Engineer: The target is a DUF305 domain-containing protein from Alphaproteobacteria: MQNYRIDNLHPEISMKPALLAAFLLAPLPLLAQEADHSGHMMHGNESPATMAFMEANMKMHGAMEIEYTGDADIDFVRGMIAHHQGAIDMARVVLEHGDDPEVKKLAEEIIAAQESEIRWMTEWLEKNGG

The starting antibody Fv, numbered sequentially along each chain, is: VH: QVQLQESGPGLVKPSETLSLTCTVSGFPISDDDWHWVRQAPGKGLEWLGVIFFGGTKKYNTPFTSRLTISVDTSKNQFSLKLSSVTAADTAVYYCARLTGAEDHHWGQGTLVTVSS VL: EIVLTQSPDFQSVTPKEKVTITCRASQTVNFFLHWYQQKPDQSPKLLIKHARILESGIPSRFSGSGSGTDFTLTINSLEAEDAATYYCQQMFNYPFTFGQGTKLEIK

Computed backbone of the complex, before any changes:
Amino acid sequence: MQNYRIDNLHPEISMKPALLAAFLLAPLPLLAQEADHSGHMMHGNESPATMAFMEANMKMHGAMEIEYTGDADIDFVRGMIAHHQGAIDMARVVLEHGDDPEVKKLAEEIIAAQESEIRWMTEWLEKNGG
Amino acid sequence: QVQLQESGPGLVKPSETLSLTCTVSGFPISDDDWHWVRQAPGKGLEWLGVIFFGGTKKYNTPFTSRLTISVDTSKNQFSLKLSSVTAADTAVYYCARLTGAEDHHWGQGTLVTVSS
Amino acid sequence: EIVLTQSPDFQSVTPKEKVTITCRASQTVNFFLHWYQQKPDQSPKLLIKHARILESGIPSRFSGSGSGTDFTLTINSLEAEDAATYYCQQMFNYPFTFGQGTKLEIK
């Protein structure tokens, strides 16, 4: 009967689509040019973590350029598989390079939840011609 | 521990289809992106294309009408088909893991000769 | 398409000398420029990732520098085993492209 714990509430954290406020393109290209110290404190400028995040983002962007079929269900599922893999890749970057145990716990929960959804979406495509 | 191995016919007749398979061991093929690269004898490296996790494909411009990259997850393999080959397609073909991972992995390469 | 131009195409060098190979991109590739070594009849071997990061197991005499459009691979004290062809590769934008290669030979 001790199946109920605070740890079992992970879905609440993993379900916050946190603020991919995509509209936060806020870091203007101009800031990026002047960003030797503005975008990253002392470790951001050439850090392995920064390069890994940028690579994960570029990979996700390429993978999300699916060829649309015109079927909204298929197009959604294909695009969301790519999106979820990108989120998983970014979570793995922070597991490797990050220091904060709470952020790492969030990253593990993101991986688990989005892997589960990828399995569902992959199986759905297999059944529906995707 | 990840290993990539190319296999397929070493000789293909002009105008026919070149077909190669890359077998991946030590890593689930469904969890990353997979590339094909070739090198004509005495020449440089030429990127052919990629298949992403989820099935999206990108091909180098000269190959968009002739190249197909596909995946067989049940066999942990991905493949290349290049149609309408000519002698210019004679090359060593490599499969590779190049993106998203800390480590790059290359197959050992397989020579395909296009000749009558 | 992003064209990478290496210089020189060929260089004959004496052991223990410093060797510099450049790669110039037709447009920015940020830091997403990699360096490979290829010996005859072998697959390419990654030396430098993201312009500057030395790959595990690669001797410290290899180093990379640059960003944007201008990149350099440096071998600070050439050894005989470094005779090979060297390629730069960009992975910033599709299609991914390689430089034409630089062949190093030992005198």
């Amino acid at each position: 009967m001790q199946n109920y714990r605070i740890d079992n509430l992970h879905p609440e954290i993993s379900m916050k689509p946190a603020l991919l406020a995509a509209f936060l393109l806020a870091p203007l290209p101009l800031l990026a040019q002047e960003a030797d110290h503005s975008g990253h404190m002392m470790h951001g400028n050439e850090s392995p973590a920064t390069m890994a995040f940028m690579e994960a983002n570029m990979k996700m962007h390429g993978a999300m350029e699916i060829e649309y079929t015109g079927d909204a269900d298929i197009d959604f599922v294909r695009g969301m598989i790519a999106h979820h893999q990108g989120a998983i890749d970014m979570a793995r970057v922070v597991l490797e390079h990050g220091d904060d145990p709470e952020v790492k716990k969030l990253a593990e929960e993101i991986i688990a939840a989005q892997e589960s959804e990828i399995r569902w979406m992959t199986e759905w495509l297999e059944k529906n011609g995707g | 521990q990840v290993q990539l191995q190319e296999s397929g016919p070493g000789l293909v007749k002009p105008s026919e289809t070149l077909s190669l398979t890359c077998t991946v061991s030590g890593f689930p093929i469904s969890d990353d992106d997979w590339h094909w690269v070739r090198q004509a004898p005495g020449k440089g490296l030429e990127w052919l294309g990629v298949i992403f996790f989820g099935g999206t494909k990108k091909y180098n411009t000269p190959f968009t009408s002739r190249l197909t990259i596909s995946v067989d997850t049940s066999k942990n393999q991905f493949s290349l088909k290049l149609s309408s080959v000519t002698a210019a397609d004679t090359a060593v073909y490599y499969c590779a893991r190049l993106t998203g991972a800390e480590d790059h992995h290359w197959g050992q390469g397989t020579l395909v000769t296009v000749s009558s | 398409e992003i064209v990478l131009t290496q210089s020189p195409d060929f260089q004959s060098v004496t052991p223990k000398e410093k060797v510099t190979i450049t790669c110039r991109a037709s447009q920015t590739v940020n830091f997403f420029l990699h360096w490979y070594q290829q010996k005859p009849d072998q697959s390419p071997k990654l030396l430098i990732k993201h312009a500057r990061i030395l790959e595990s197991g690669i001797p410290s005499r290899f180093s990379g520098s640059g960003s944007g459009t201008d990149f350099t691979l440096t071998i600070n004290s050439l050894e005989a085993e470094d005779a090979a062809t060297y390629y730069c590769q960009q992975m910033f934008n599709y299609p991914f492209t390689f430089g034409q290669g630089t062949k190093l030979e030992i005198k």

Analyst: Every structure and binding verdict here is computed rather than measured.

Engineer: VL Lys49Gln changes a framework residue with no steady target contact. How does its affinity compare with the starting sequence's?

Analyst: The predictions match closely, so the parent sequence stays. The pose shifts, but glutamine finds no lasting partner either, which may explain the tie.

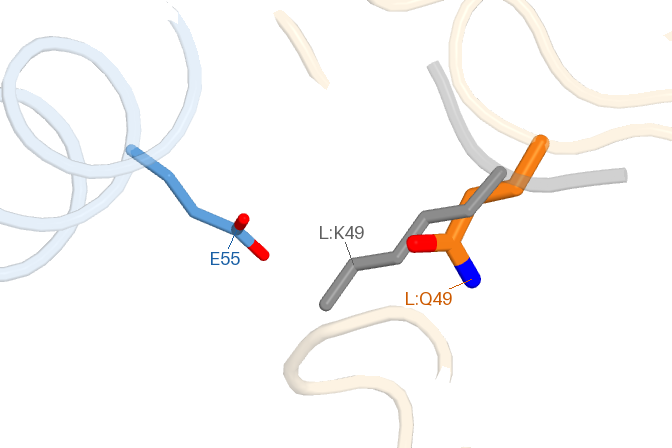
VL Lys49Gln is shown with target Glu55, with the old side chain gray, the new one orange and the target blue. Only one of the repeated predictions is pictured each time, with dashes for its possible hydrogen bonds; the discussion ignores those that don't recur across predictions.

Engineer: In VH Phe53Pro/VL Asn93Lys, the phenylalanine lies against target Ile81, Gln85 and Ile118, while the asparagine has no stable contact. Keep or toss?

Analyst: Keep; predicted binding improves, making this the parent sequence. VH Pro53 touches only target Gln85, VL Lys93 has no steady partner, and the VH Asp31 backbone gains a hydrogen bond to that same glutamine. Proline may favor a useful loop shape, but neither swap is isolated.

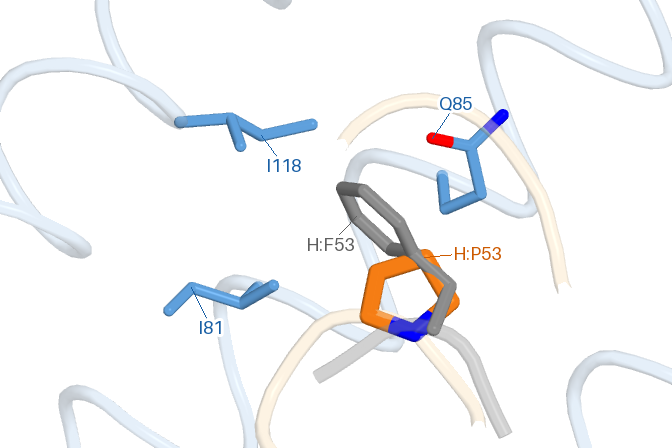
VH Phe53Pro is shown with target Ile81, Gln85 and Ile118.

Engineer: VH Phe52Ile replaces a ring resting on target Gly62 and Ala63. Which binds more tightly, this design or the parent sequence?

Analyst: The parent sequence is predicted to, and it stays. Isoleucine only grazes target Ala63 and Gln85, and the pose shifts. New contacts form, but VH Asp31 and Thr56 lose hydrogen bonds and VH Asp32 loses its salt bridge to target Lys59. Branching near the backbone may fit poorly here.

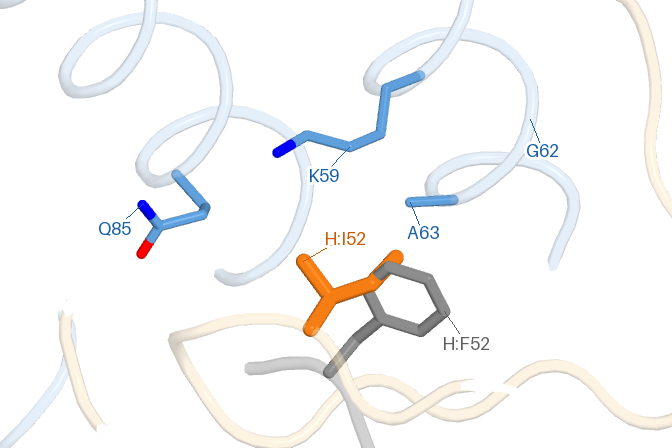
VH Phe52Ile is shown with target Lys59, Gly62, Ala63 and Gln85.

Engineer: In VH Thr56Phe/VL Phe31Met, the threonine touches target Ala63 and hydrogen-bonds to its backbone, while the old phenylalanine covers target Glu46, Met51 and Met54. How does affinity compare?

Analyst: It is predicted to fall far short of the parent sequence. No reliable pose emerges to show new contacts. Trading a hydrogen-bonding hydroxyl for a bulky ring is a plausible cause, though either swap could contribute.

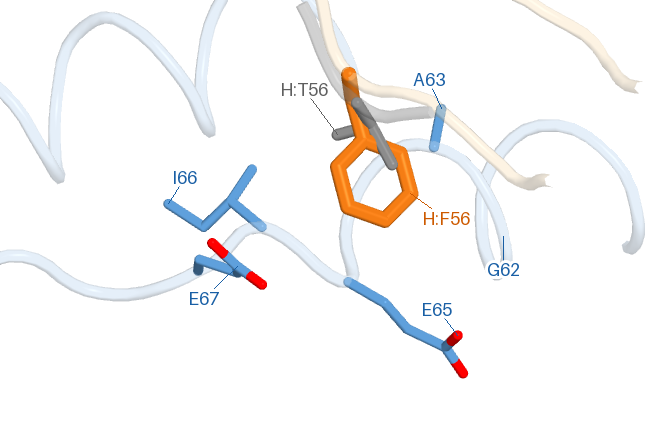
VH Thr56Phe, laid onto the earlier design's pose, is shown with target Gly62, Ala63, Glu65, Ile66 and Glu67.

Engineer: Next is VH Asp31Arg/VL Phe31Ser. The aspartate bonds through its backbone to target Gln85 but sits near the target's like-charged Glu115. The phenylalanine covers target Glu46, Met51 and Met54. Keep or toss?

Analyst: Keep; modelled binding improves, and this becomes the parent sequence. VH Arg31 forms a salt bridge with target Glu115, although target Arg92 is close. VL Ser31 retains only target Met51, which VL Phe32 now also touches. Turning repulsion into attraction probably helps, but the gain belongs to the pair.

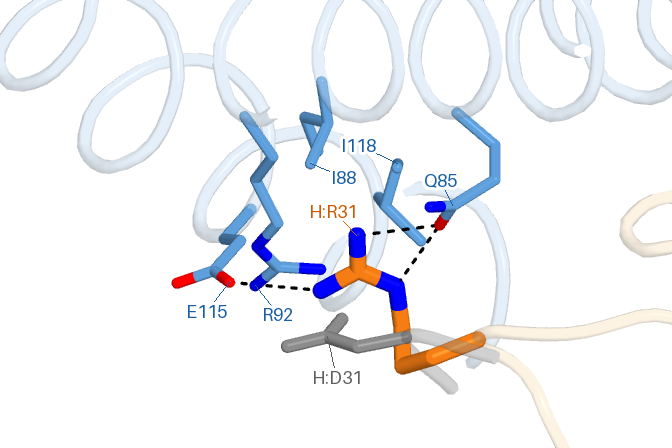
VH Asp31Arg is shown with target Gln85, Ile88, Arg92, Glu115 and Ile118.

Engineer: VH Thr56Leu/VL Ser31Phe replaces the threonine bonded to target Ala63 and the serine touching target Met51. Which binds more tightly, this or the parent sequence?

Analyst: The parent sequence, by a wide predicted margin. Both positions keep their packing partners, but the hydrogen bond disappears and the pose shifts. The missing hydroxyl may matter, though restoring the VL ring could also cost something.

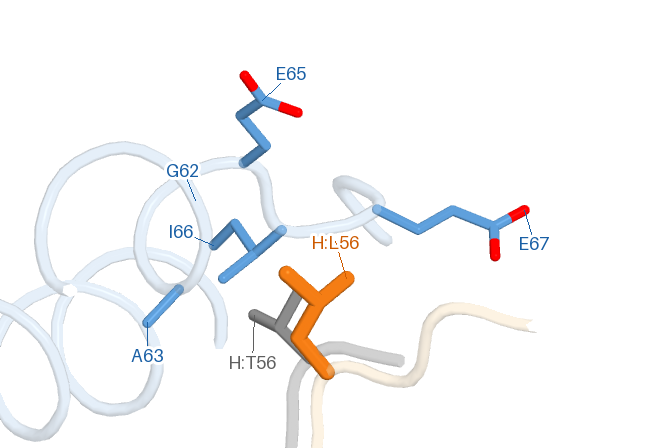
VH Thr56Leu is shown with target Gly62, Ala63, Glu65, Ile66 and Glu67.

Engineer: In VH Gly54Asp/VH Ala101Tyr, the glycine brushes target Arg78 and Ile81, and the alanine just reaches target Glu55. How does this design's affinity compare?

Analyst: Its computed affinity falls far below the parent sequence's. Its placement is too uncertain for contacts to explain why. Either site may lack room for a larger residue, or the loop may need glycine's flexibility.

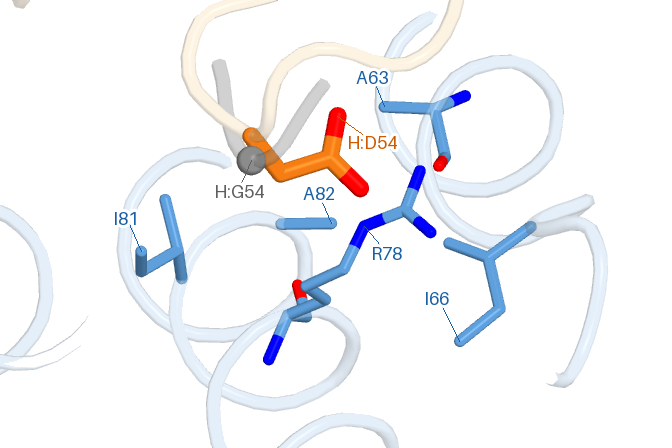
VH Gly54Asp is shown with target Ala63, Ile66, Arg78, Ile81 and Ala82.

Engineer: VH Thr56Ile/VH Lys58His changes the threonine bonded to target Ala63, plus a lysine that touches target Gly62 and forms a salt bridge with target Glu65. Keep or toss?

Analyst: Toss; predicted binding worsens sharply. Isoleucine meets target Ala63 and Ile66, while histidine bonds to the target Gly62 backbone and rests against target Glu65. These contacts apparently cannot replace the original hydrogen bond and salt bridge.

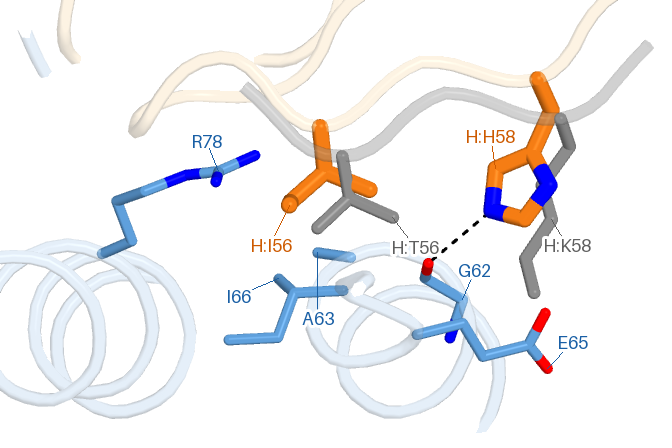
VH Thr56Ile/VH Lys58His is shown with target Gly62, Ala63, Glu65, Ile66 and Arg78.

Engineer: VL Phe32Leu removes a ring spanning target Met51, Met54 and Glu55. Does this design or the parent sequence bind more tightly?

Analyst: Neither; they look equivalent in the predictions, so the parent sequence stays. Leucine keeps only target Met51, but gains elsewhere may compensate: VH Thr99 meets target Lys59, VL Asn30 meets target Met54, and VL Arg52 bonds to the target Glu46 backbone.

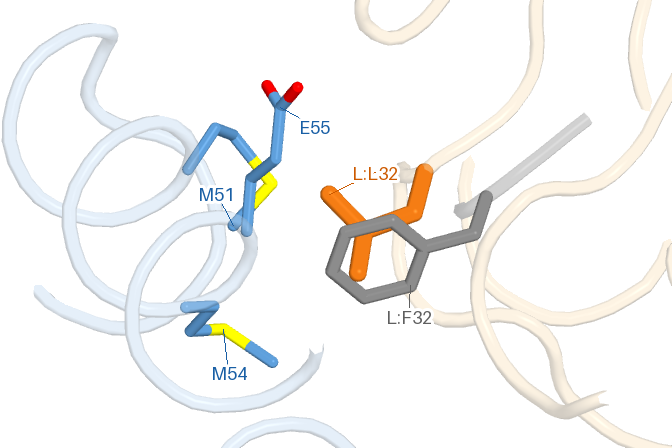
VL Phe32Leu is shown with target Met51, Met54 and Glu55.

Engineer: VH Phe52Ala trims away the ring lying on target Gly62 and Ala63. How does affinity compare?

Analyst: It is predicted to outperform the parent sequence and takes its place. Alanine still touches target Ala63, while VH Arg31 gains packing against target Gln85, and VH Thr99 against target Lys59. However, VH Asp33 and VL Arg52 lose salt bridges, and VL His50 loses its hydrogen bond to target Glu55. The contacts give no clear explanation, but a methyl group may settle here more easily than a ring or branched isoleucine.

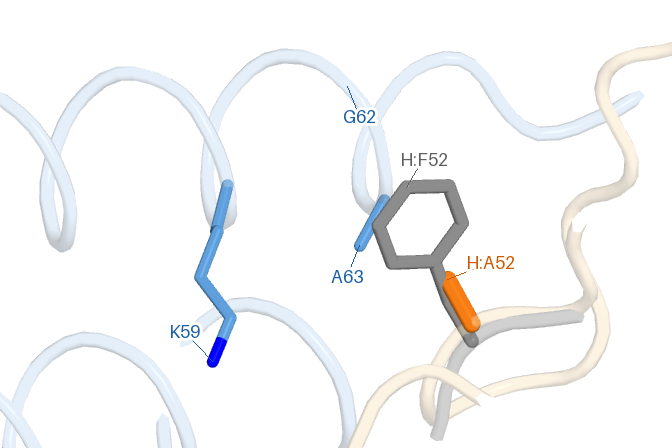
VH Phe52Ala is shown with target Lys59, Gly62 and Ala63.

Engineer: VH Lys58His/VL Phe32Thr replaces the lysine paired with target Glu65 and the ring covering target Met51, Met54, Glu55 and Met58. Keep or toss?

Analyst: Toss; expected binding is much weaker. Histidine again bonds to the target Gly62 backbone without a salt bridge. Threonine scarcely reaches target Met58, and VL Phe92 loses its hold on that methionine. Lost charge pairing and lost hydrophobic cover could both contribute.

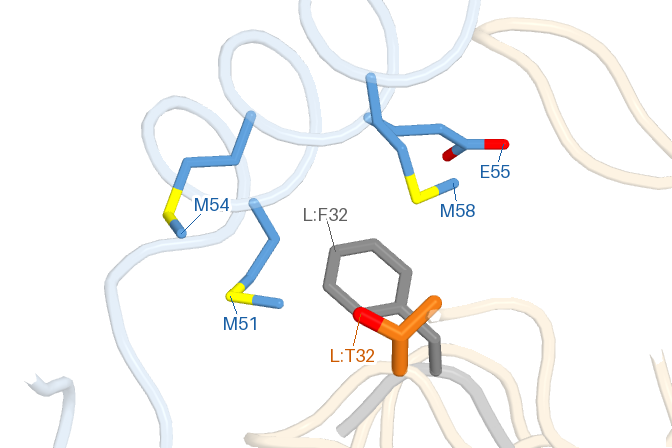
VL Phe32Thr is shown with target Met51, Met54, Glu55 and Met58.

Engineer: In VL Ser31Ile/VL Arg52Ser, the old serine sits against target Met51 and the arginine skims target Glu46. Which binds more tightly, this or the parent sequence?

Analyst: The parent sequence does, as modelled. VL Ile31 still meets target Met51, VL Ser52 has no steady partner, and VL Ile53 loses contact with target Pro48. That edge of the interface may loosen through either swap.

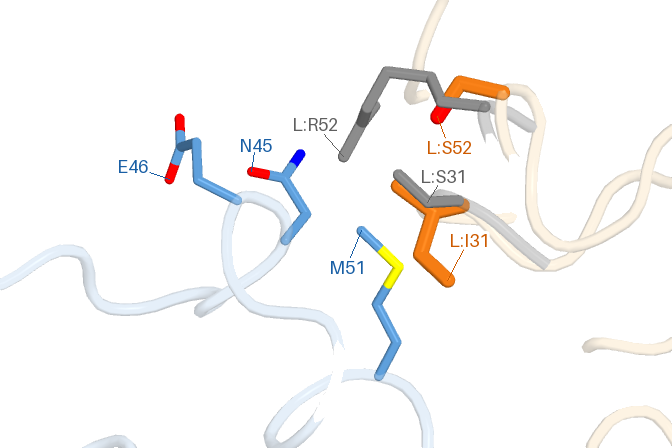
VL Ser31Ile/VL Arg52Ser is shown with target Asn45, Glu46 and Met51.

Engineer: VH Thr56Tyr/VH Ala101Lys changes the threonine bonded to target Ala63 and the alanine grazing target Glu55. How does affinity compare?

Analyst: It is predicted to trail the parent sequence by a long way, with no dependable pose to interpret. Tyrosine's hydroxyl may sit too far out to replace threonine's, or lysine may crowd its site.

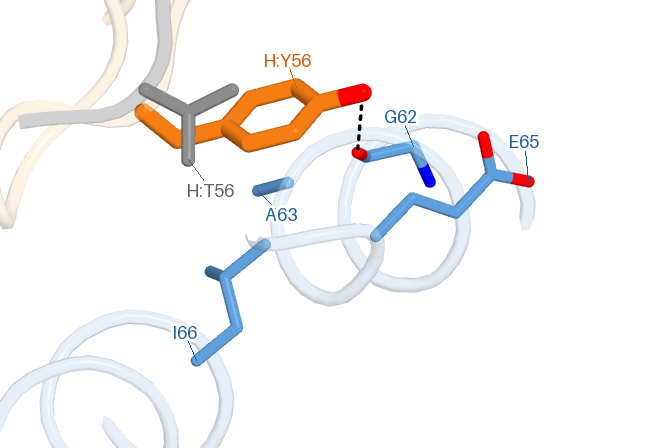
VH Thr56Tyr is shown with target Gly62, Ala63, Glu65 and Ile66.

Engineer: In VH Thr99Pro/VL Met91Ser, the threonine leans on target Lys59 and the methionine lightly touches target Met58. Keep or toss?

Analyst: Toss; computed binding worsens. Both new residues brush target Glu55, and serine also skims target Met58. Despite gains elsewhere, VL His50 and Ile53 lose their packing against target Met51 and Pro48, respectively. The pair may change how VL sits.

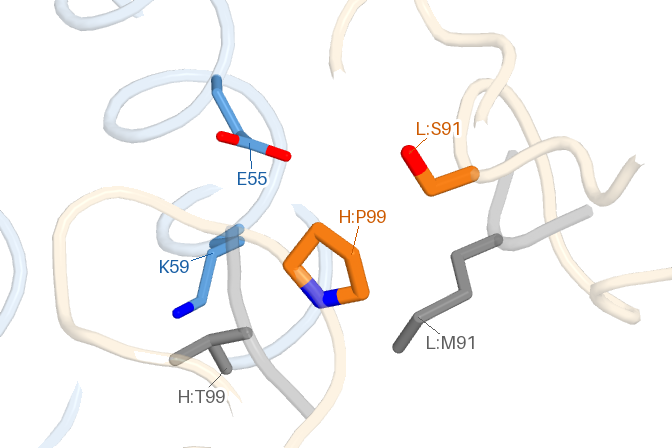
VH Thr99Pro/VL Met91Ser is shown with target Glu55 and Lys59.

Engineer: Which design is best overall?

Analyst: The one carrying VH Asp31Arg/VH Phe52Ala/VH Phe53Pro/VL Phe31Ser/VL Asn93Lys. It is predicted to bind far better than the start, with moderate confidence in its interface. Its sequence is: VH: QVQLQESGPGLVKPSETLSLTCTVSGFPISRDDWHWVRQAPGKGLEWLGVIAPGGTKKYNTPFTSRLTISVDTSKNQFSLKLSSVTAADTAVYYCARLTGAEDHHWGQGTLVTVSS VL: EIVLTQSPDFQSVTPKEKVTITCRASQTVNSFLHWYQQKPDQSPKLLIKHARILESGIPSRFSGSGSGTDFTLTINSLEAEDAATYYCQQMFKYPFTFGQGTKLEIK

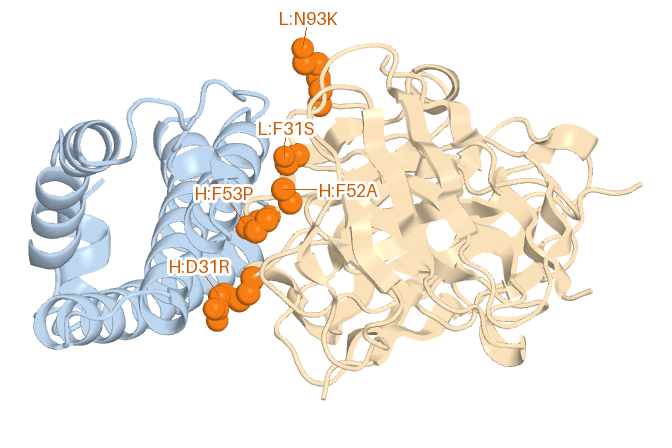
The final complex is shown with the target pale blue, the binder pale orange and side chains differing from the start as orange spheres.

Engineer: What does this target want from a binder?

Analyst: On VH, the predictions favor complementary charges: Arg31 facing target Glu115, Asp32 facing target Lys59, and Lys58 facing target Glu65. They also favor small VH Ala52 and hydrogen-bonding VH Thr56 at target Ala63, with VH Pro53 against target Gln85. Of the retained swaps, only VH Phe52Ala has support on its own.

On VL, they favor hydrophobic cover from Phe32 and Phe92 over the target's Met51, Met54 and Met58 patch. Leucine is tolerated at VL position 32.

They disfavor isoleucine at VH position 52. From paired swaps, where blame is less certain, they also argue against replacing VH Thr56 with larger hydrophobic or aromatic residues, enlarging VH Gly54 or Ala101, giving up the VH Lys58 salt bridge, and making VL position 32 small and polar.